The target is an HTH luxR-type domain-containing protein from Hamiltonella.

Target sequence: MDPPVDTFTEKELDIIFYAFQKLSPKDIGIKLSLFHRTVENRLQGIYDKIKVNSLDGLIEYCHTTGLDHHVPKKWLREGVGFFW

Starting binder sequence: HLLRLIRFLRLRIVVRNLMNQKMKTIMKTLRKIKKNGNLSETEVQDRIFDIAESLVKEALKIVPGVSRDDILTVINEAAHAIYSKYQALN

Co-folded model of the target and the binder:
């Protein structure tokens, strides 16, 4: 089964990109010009969508489904991928 | 899809109209926040976000069926608009 890239909106993928780098919701908000509560609410929506309850769960989901091998052009503009 | 876009755009219009209707009350609240020397920038942003969330919640009674992602976009837009007015206070 192909990675579920279509599962997430572009705005959700932006959040996931920075969350994998362990930025706090506040720091993610700075990067994306969003209020930290918007970031927190989007993260919760992501967790609900894929039925996990934590960042660790999200990371495992992305690793298991292969999403961590699919890097949108937008993510490449930051210069550092989420595959450290 | 077209229906999602129509609902999104309509929500933004309704939120803007509600904000205008309540502007005197909103500005009164912002002045109180500005005069409170004990609030951190994060606490200020949280209070402004609360105002935006309340406006959008009311608007959703008029424009139902908006996706969670689009709702969050509209709340964030409203919060930025309110924060800009806060920053413009003397």
């Amino acid at each position: 089964m192909d990675p579920p890239v279509d599962t997430f909106t572009e705005k959700e993928l932006d959040i996931i990109f920075y969350a994998f780098q362990k930025l706090s919701p506040k720091d993610i908000g700075i990067k994306l010009s969003l209020f930290h509560r918007t970031v927190e609410n989007r993260l919760q929506g992501i967790y609900d969508k894929i039925k996990v309850n934590s960042l660790d769960g999200l990371i495992e989901y992305c690793h298991t489904t292969g999403l961590d091998h699919h890097v949108p052009k937008k993510w490449l503009r930051e210069g550092v991928g989420f595959f450290w | 899809h077209l229906l999602r876009l129509i609902r999104f755009l309509r929500l933004r219009i309704v939120v803007r109209n509600l904000m205008n209707q309540k502007m005197k009350t909103i500005m009164k609240t912002l002045r109180k926040i500005k005069k409170n020397g004990n609030l951190s920038e994060t606490e200020v942003q949280d209070r402004i976000f609360d105002i935006a969330e309340s406006l959008v919640k009311e608007a959703l009674k008029i424009v139902p069926g908006v996706s969670r992602d689009d709702i969050l976009t509209v709340i964030n837009e409203a919060a930025h608009a309110i924060y800009s007015k806060y920053q413009a206070l003397n």

All structures and outcomes here are computational predictions of the binding interface, not measurements.

Trial 1 makes p.Gln45Val and p.Asp46Tyr in the binder's second helix. Gln45 rests against target Phe35, and Asp46 hydrogen-bonds to target His36 and, through backbone, to Arg37. Computed binding goes down sharply. The complex cannot be modelled reliably, so neither substitution can be singled out, and the starting design remains the baseline.

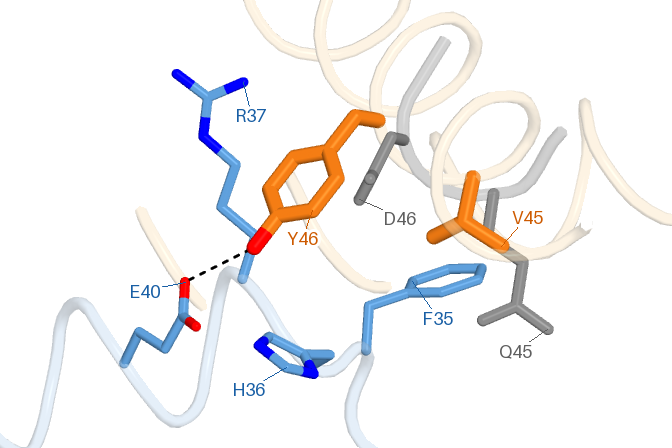
Substitutions p.Gln45Val and p.Asp46Tyr near target Phe35, His36, Arg37 and Glu40, with old side chains gray, new ones orange and target residues blue. The close-ups each come from a single predicted structure, whose polar contacts are dashed; the description keeps to bonds found in a majority of the models.

Trial 2 makes p.Asn76Glu in the third helix. Asn76 lies against target Leu34 and Thr38, hydrogen-bonding to Thr38 and the Phe35 backbone. Predicted affinity is higher, and Glu76 enters the baseline. It keeps those contacts, while binder Asp46 gains a salt bridge to target Arg37. Binder Asp69 loses a backbone hydrogen bond to target Arg42 but escapes the like charge of Glu12. A carboxylate may be a better hydrogen-bond acceptor here, near the start of a positively charged target helix.

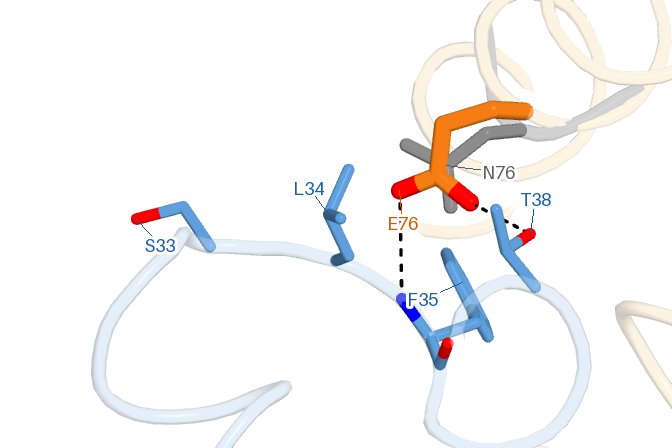
Substitution p.Asn76Glu beside target Ser33, Leu34, Phe35 and Thr38.

Trial 3 tests p.Asp50Met, replacing a second-helix residue that forms a salt bridge with target Arg37. The variant is expected to be a weaker binder. Met50 makes no lasting contact, and Arg37 also loses its salt bridge to binder Glu53 and its backbone hydrogen bond with binder Asp46. Asp50 probably helps hold the arginine within this acidic cluster.

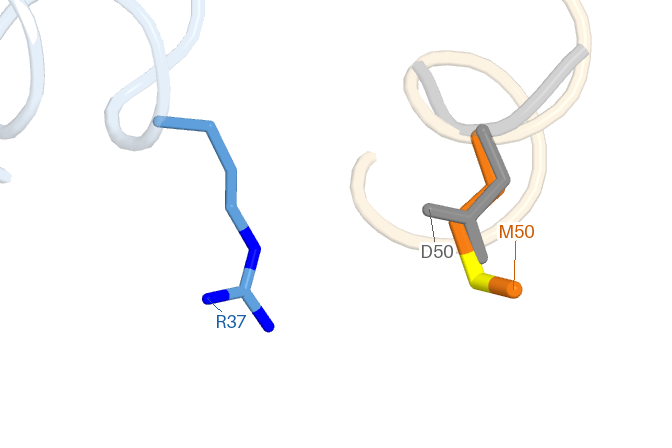
Substitution p.Asp50Met beside target Arg37.

Trial 4 pairs p.Thr42Ser with p.Gln45Val in the second helix. Binder Thr42 touches and hydrogen-bonds to target Lys26, while Gln45 meets Phe35. Computed binding goes down. Ser42 leaves Lys26 and only grazes target His36, whereas Val45 contacts both Phe35 and His36. Binder Glu76 gains a salt bridge to target Arg42 but loses Leu34 and the Phe35 backbone. Either that shift or the lost lysine contact could be responsible.

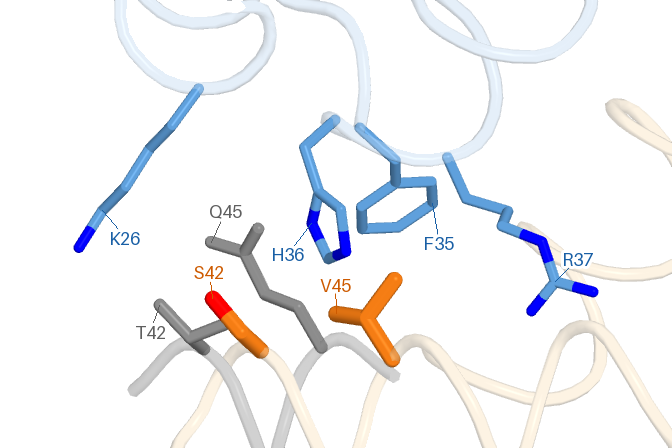
Substitutions p.Thr42Ser and p.Gln45Val near target Lys26, Phe35, His36 and Arg37.

Trial 5 combines p.Glu76Ala and p.Ala79Tyr in the third helix. Glu76 hydrogen-bonds to target Thr38 and the Phe35 backbone, and Ala79 sits against Phe35. Predicted affinity is much lower, with no dependable binding arrangement. Alanine cannot make the side-chain hydrogen bonds and tyrosine may crowd Phe35, but the two effects cannot be separated.

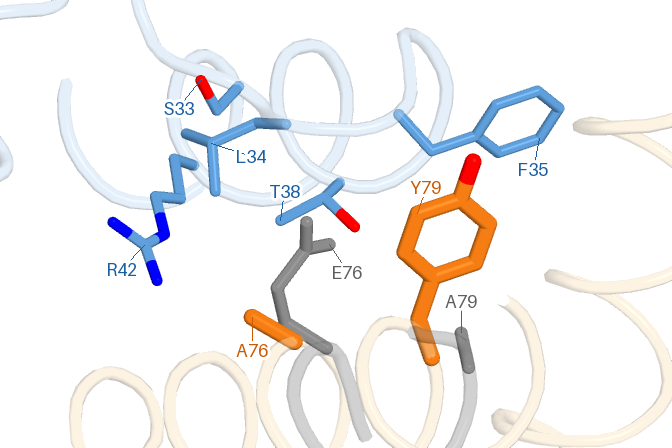
Substitutions p.Glu76Ala and p.Ala79Tyr near target Ser33, Leu34, Phe35, Thr38 and Arg42.

Trial 6 makes p.Phe49Asp and p.Glu53Gln in the second helix. Phe49 covers target Phe35, Arg37 and Thr38, and Glu53 pairs with the charge of Arg37. Together they are expected to hurt greatly. The binder's placement becomes uncertain, plausibly because an aromatic packing surface and a salt bridge are removed at once.

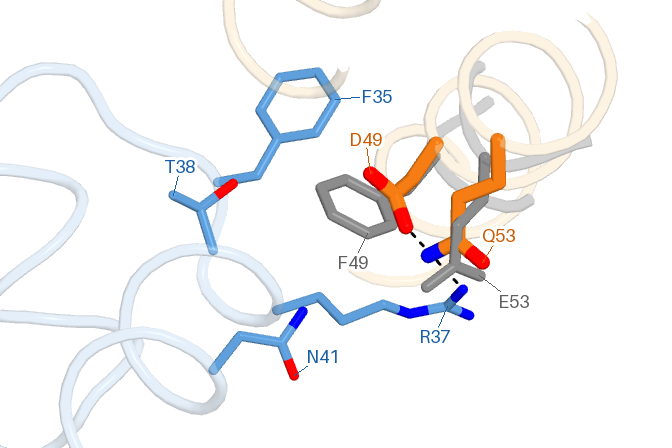
Substitutions p.Phe49Asp and p.Glu53Gln near target Phe35, Arg37, Thr38 and Asn41.

Trial 7 tests p.Phe49Tyr, adding a hydroxyl to the ring that lies on target Phe35, Arg37 and Thr38. Computed binding is essentially unchanged, and the baseline keeps Phe49. Tyr49 preserves the packing and adds hydrogen bonds to target Thr38 and Asn41. These may only repay the cost of taking the hydroxyl out of water.

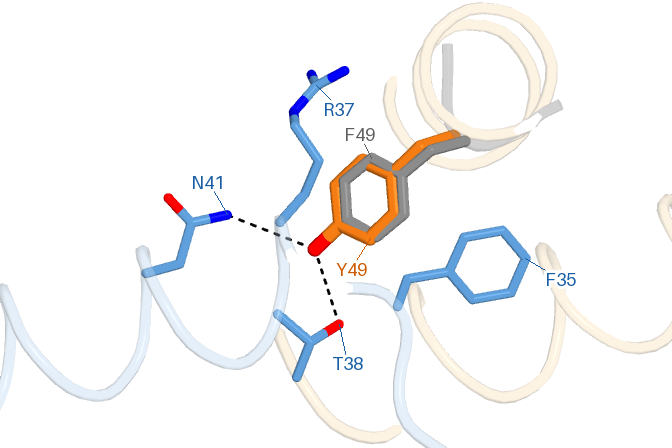
Substitution p.Phe49Tyr beside target Phe35, Arg37, Thr38 and Asn41.

Trial 8 makes p.Thr73Tyr in the third helix, where Thr73 hydrogen-bonds to target Arg42. A much weaker binder is expected. Tyr73 finds no stable partner, and binder Phe49 loses contact with target Thr38. The large ring apparently cannot take over the role of a short polar side chain.

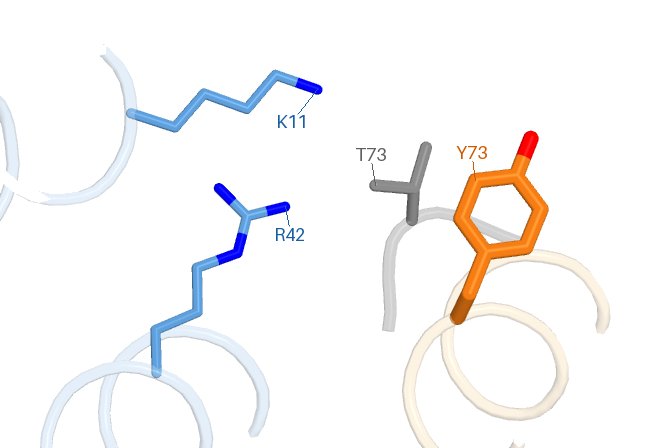
Substitution p.Thr73Tyr near target Lys11 and Arg42.

Trial 9 combines p.Gln45Lys and p.Asp46Gly in the second helix. Gln45 touches target Phe35, while Asp46 hydrogen-bonds to His36 and makes both a salt bridge and a backbone hydrogen bond with Arg37. Predicted affinity is lower. Lys45 still reaches Phe35, but Gly46 retains only the backbone bond. Losing an acid, adding positive charge near Arg37 and loosening the helix with glycine could each contribute.

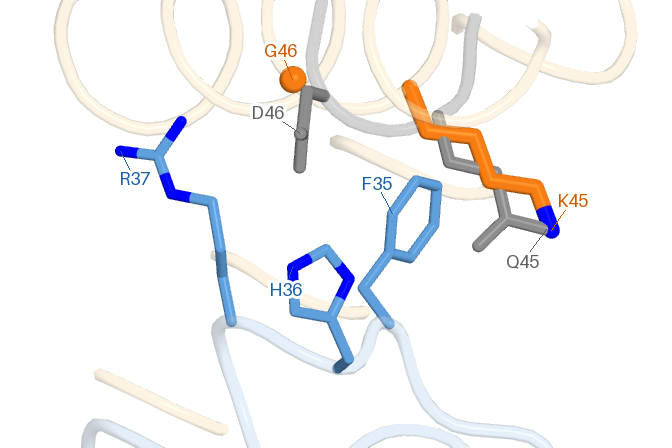
Substitutions p.Gln45Lys and p.Asp46Gly near target Phe35, His36 and Arg37.

Trial 10 tests p.Leu72Met in the third helix, where Leu72 nestles against target Asn41 and Arg42. Computed binding goes down steeply. Met72 contacts Thr38 and Asn41 instead, and Arg42 loses its salt bridge to binder Asp69 and its hydrogen bond to binder Thr73. Binder Phe49 also comes off target Thr38. Leucine's branched shape probably positions the arginine for its polar partners in a way that flexible methionine does not.

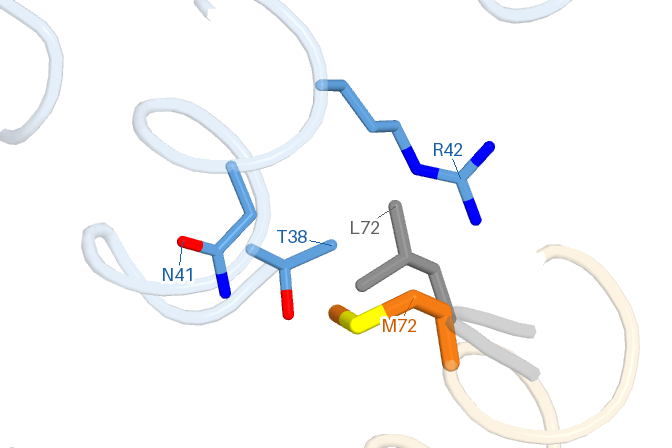
Substitution p.Leu72Met beside target Thr38, Asn41 and Arg42.

Trial 11 pairs p.Phe49Tyr with p.Glu76Asp. From different helices, both old residues touch target Thr38, with Phe49 also covering Phe35 and Arg37, and Glu76 reaching Leu34 and the Phe35 backbone. The design is expected to be a stronger binder, and both substitutions join the baseline. Asp76 keeps the glutamate's contacts, and Tyr49 adds hydrogen bonds to the side chain and backbone of Thr38. Binder Arg68 now touches target Gly45, and binder Asp69 hydrogen-bonds to target Thr9, although binder Asp46 loses its salt bridge. Since Tyr49 alone makes little predicted difference, the shorter acid may seat the helix better, by itself or together with the tyrosine.

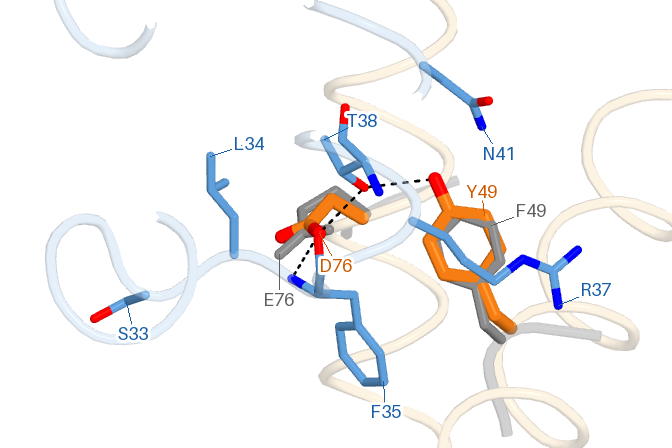
Substitutions p.Phe49Tyr and p.Glu76Asp near target Ser33, Leu34, Phe35, Arg37, Thr38 and Asn41.

Trial 12 makes p.Asp69Leu in the third helix. Asp69 hydrogen-bonds to target Thr9 and forms a salt bridge and a backbone hydrogen bond with Arg42, but lies near the negative Glu12. The substitution is expected to hurt. Leu69 touches Thr9 and Arg42 without any polar bond, and the neighboring binder residues Arg68 and Thr73 lose packing contacts. The acid's bonds seem to be worth more than relief from repulsion.

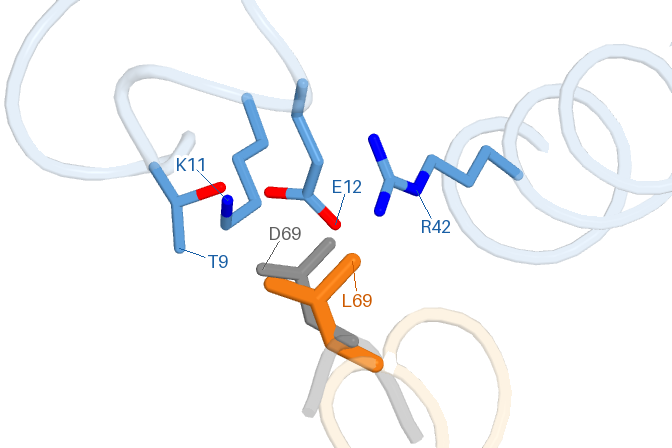
Substitution p.Asp69Leu near target Thr9, Lys11, Glu12 and Arg42.

Trial 13 combines p.Glu53Leu in the second helix with p.Ala79Gly in the third. Glu53 forms a salt bridge with target Arg37, and Ala79 rests on Phe35. Computed binding goes down. Each new residue only brushes its former partner, and binder Tyr49 loses its hold on target Thr38. Both the missing charge and the missing methyl group may matter.

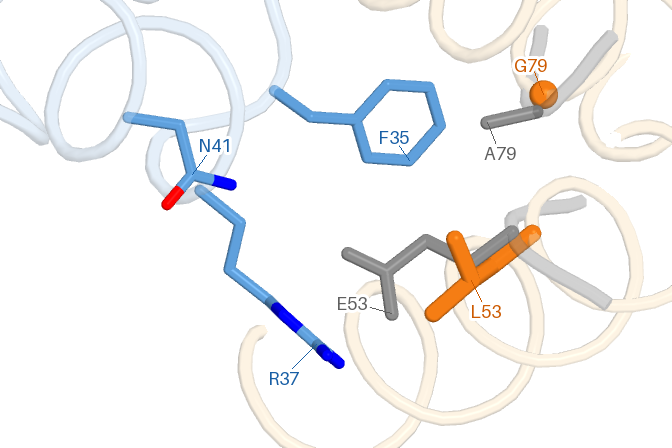
Substitutions p.Glu53Leu and p.Ala79Gly near target Phe35, Arg37 and Asn41.

Trial 14 makes p.Asp76Gln and p.Ala79Leu in the third helix. Asp76 hydrogen-bonds to target Thr38 and the Phe35 backbone, and Ala79 meets the Phe35 side chain. Predicted affinity is far lower, and no trustworthy complex emerges. The pair removes a charge and adds bulk, which may overfill the space around Phe35.

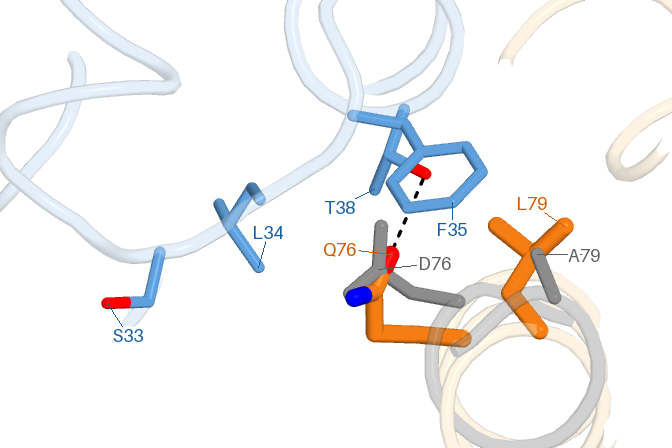
Substitutions p.Asp76Gln and p.Ala79Leu near target Ser33, Leu34, Phe35 and Thr38.

Trial 15 tests p.Asp76Val, replacing the acid that touches target Leu34 and bonds to Thr38 and the Phe35 backbone. It is expected to hurt severely. The modelled placement is too uncertain to assign contacts, but valine would presumably cover these polar groups without satisfying them.

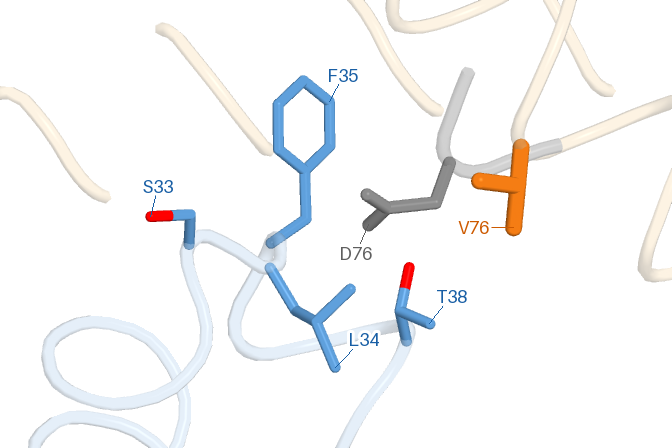
Substitution p.Asp76Val beside target Ser33, Leu34, Phe35 and Thr38.

Trial 16 pairs p.Met23Arg in the first helix with p.Ile82Leu in the third. Neither old residue consistently touches the target. Predicted affinity stays about level, and the baseline is retained. The new residues also stay off the interface, which likely explains the tolerance.

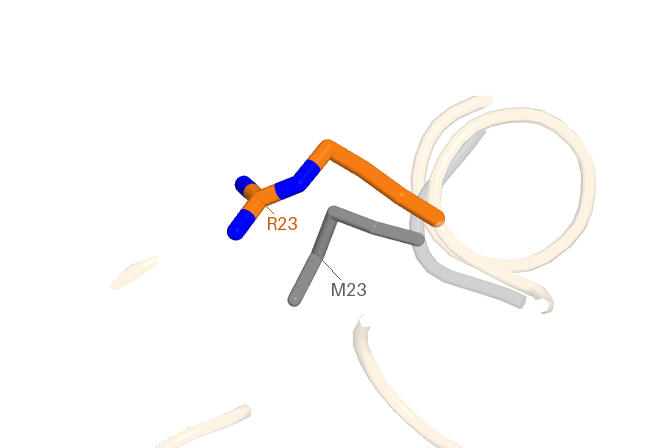
Substitution p.Met23Arg, with no target residue near enough to draw.

Trial 17 makes p.Asp76Gln alone, at the acid bonded to target Thr38 and the Phe35 backbone. Computed binding goes down. Gln76 keeps those bonds and adds one to the target Ser33 backbone, but binder His80 loses its own bond there, and binder Tyr49 and Asp69 also lose hydrogen bonds. As with the original asparagine, a neutral amide seems to fit less well than an acid. The predicted loss is milder than in trial 14, suggesting that Leu79 adds a penalty there.

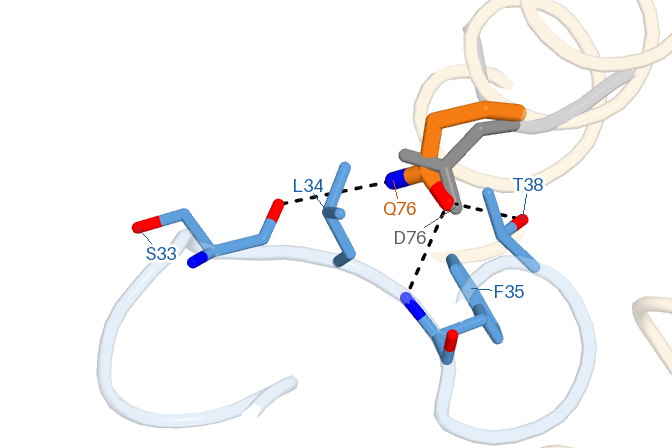
Substitution p.Asp76Gln beside target Ser33, Leu34, Phe35 and Thr38.

Trial 18 tests p.Asp76Tyr, again replacing the acid set against target Leu34, Thr38 and the Phe35 backbone. The variant is expected to be a far weaker binder. No convincing complex is predicted, probably because the ring is uncharged and too large for this site.

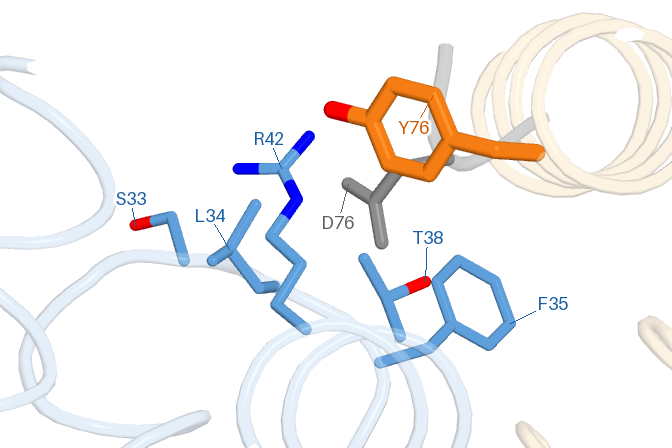
Substitution p.Asp76Tyr near target Ser33, Leu34, Phe35, Thr38 and Arg42.

The best design is the baseline from trial 11, which differs from the start by p.Phe49Tyr and p.Asn76Asp. Its interface is confidently modelled, and its predicted affinity is much higher than that of the starting design.

Final binder sequence: HLLRLIRFLRLRIVVRNLMNQKMKTIMKTLRKIKKNGNLSETEVQDRIYDIAESLVKEALKIVPGVSRDDILTVIDEAAHAIYSKYQALN

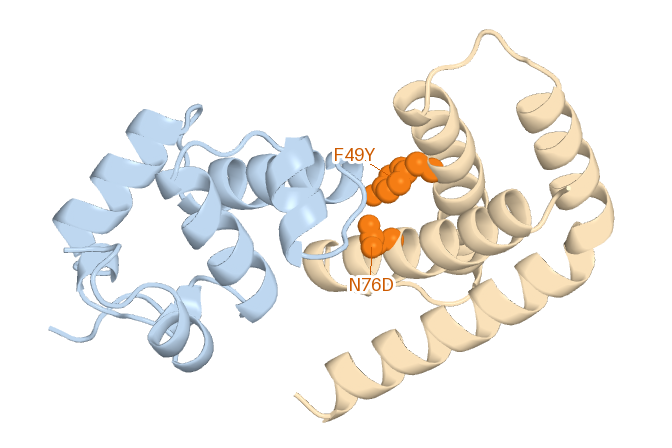
The whole final complex, with the target pale blue, the binder pale orange and side chains that differ from the start as orange spheres.

The predictions favor a binder whose second and third helices surround target Phe35 and Thr38 while offering acids to Arg37 and Arg42. Binder position 76 does best with an acid that bonds to Thr38 and the Phe35 backbone, with aspartate in the best design. Amides fare less well there, and valine or tyrosine far worse. Position 49 suits an aromatic ring, either phenylalanine or tyrosine. Target Arg37 is served by binder Asp50 and, on evidence from paired substitutions only, Asp46 and Glu53. Target Arg42 favors the acidic Asp69, the branched Leu72 and the small, polar Thr73 on the binder. Position 79 appears to suit alanine, though it is never varied alone. The predictions argue against swapping these acids for hydrophobic residues, adding bulk at binder positions 73, 76 or 79, and assuming that methionine can stand in for Leu72.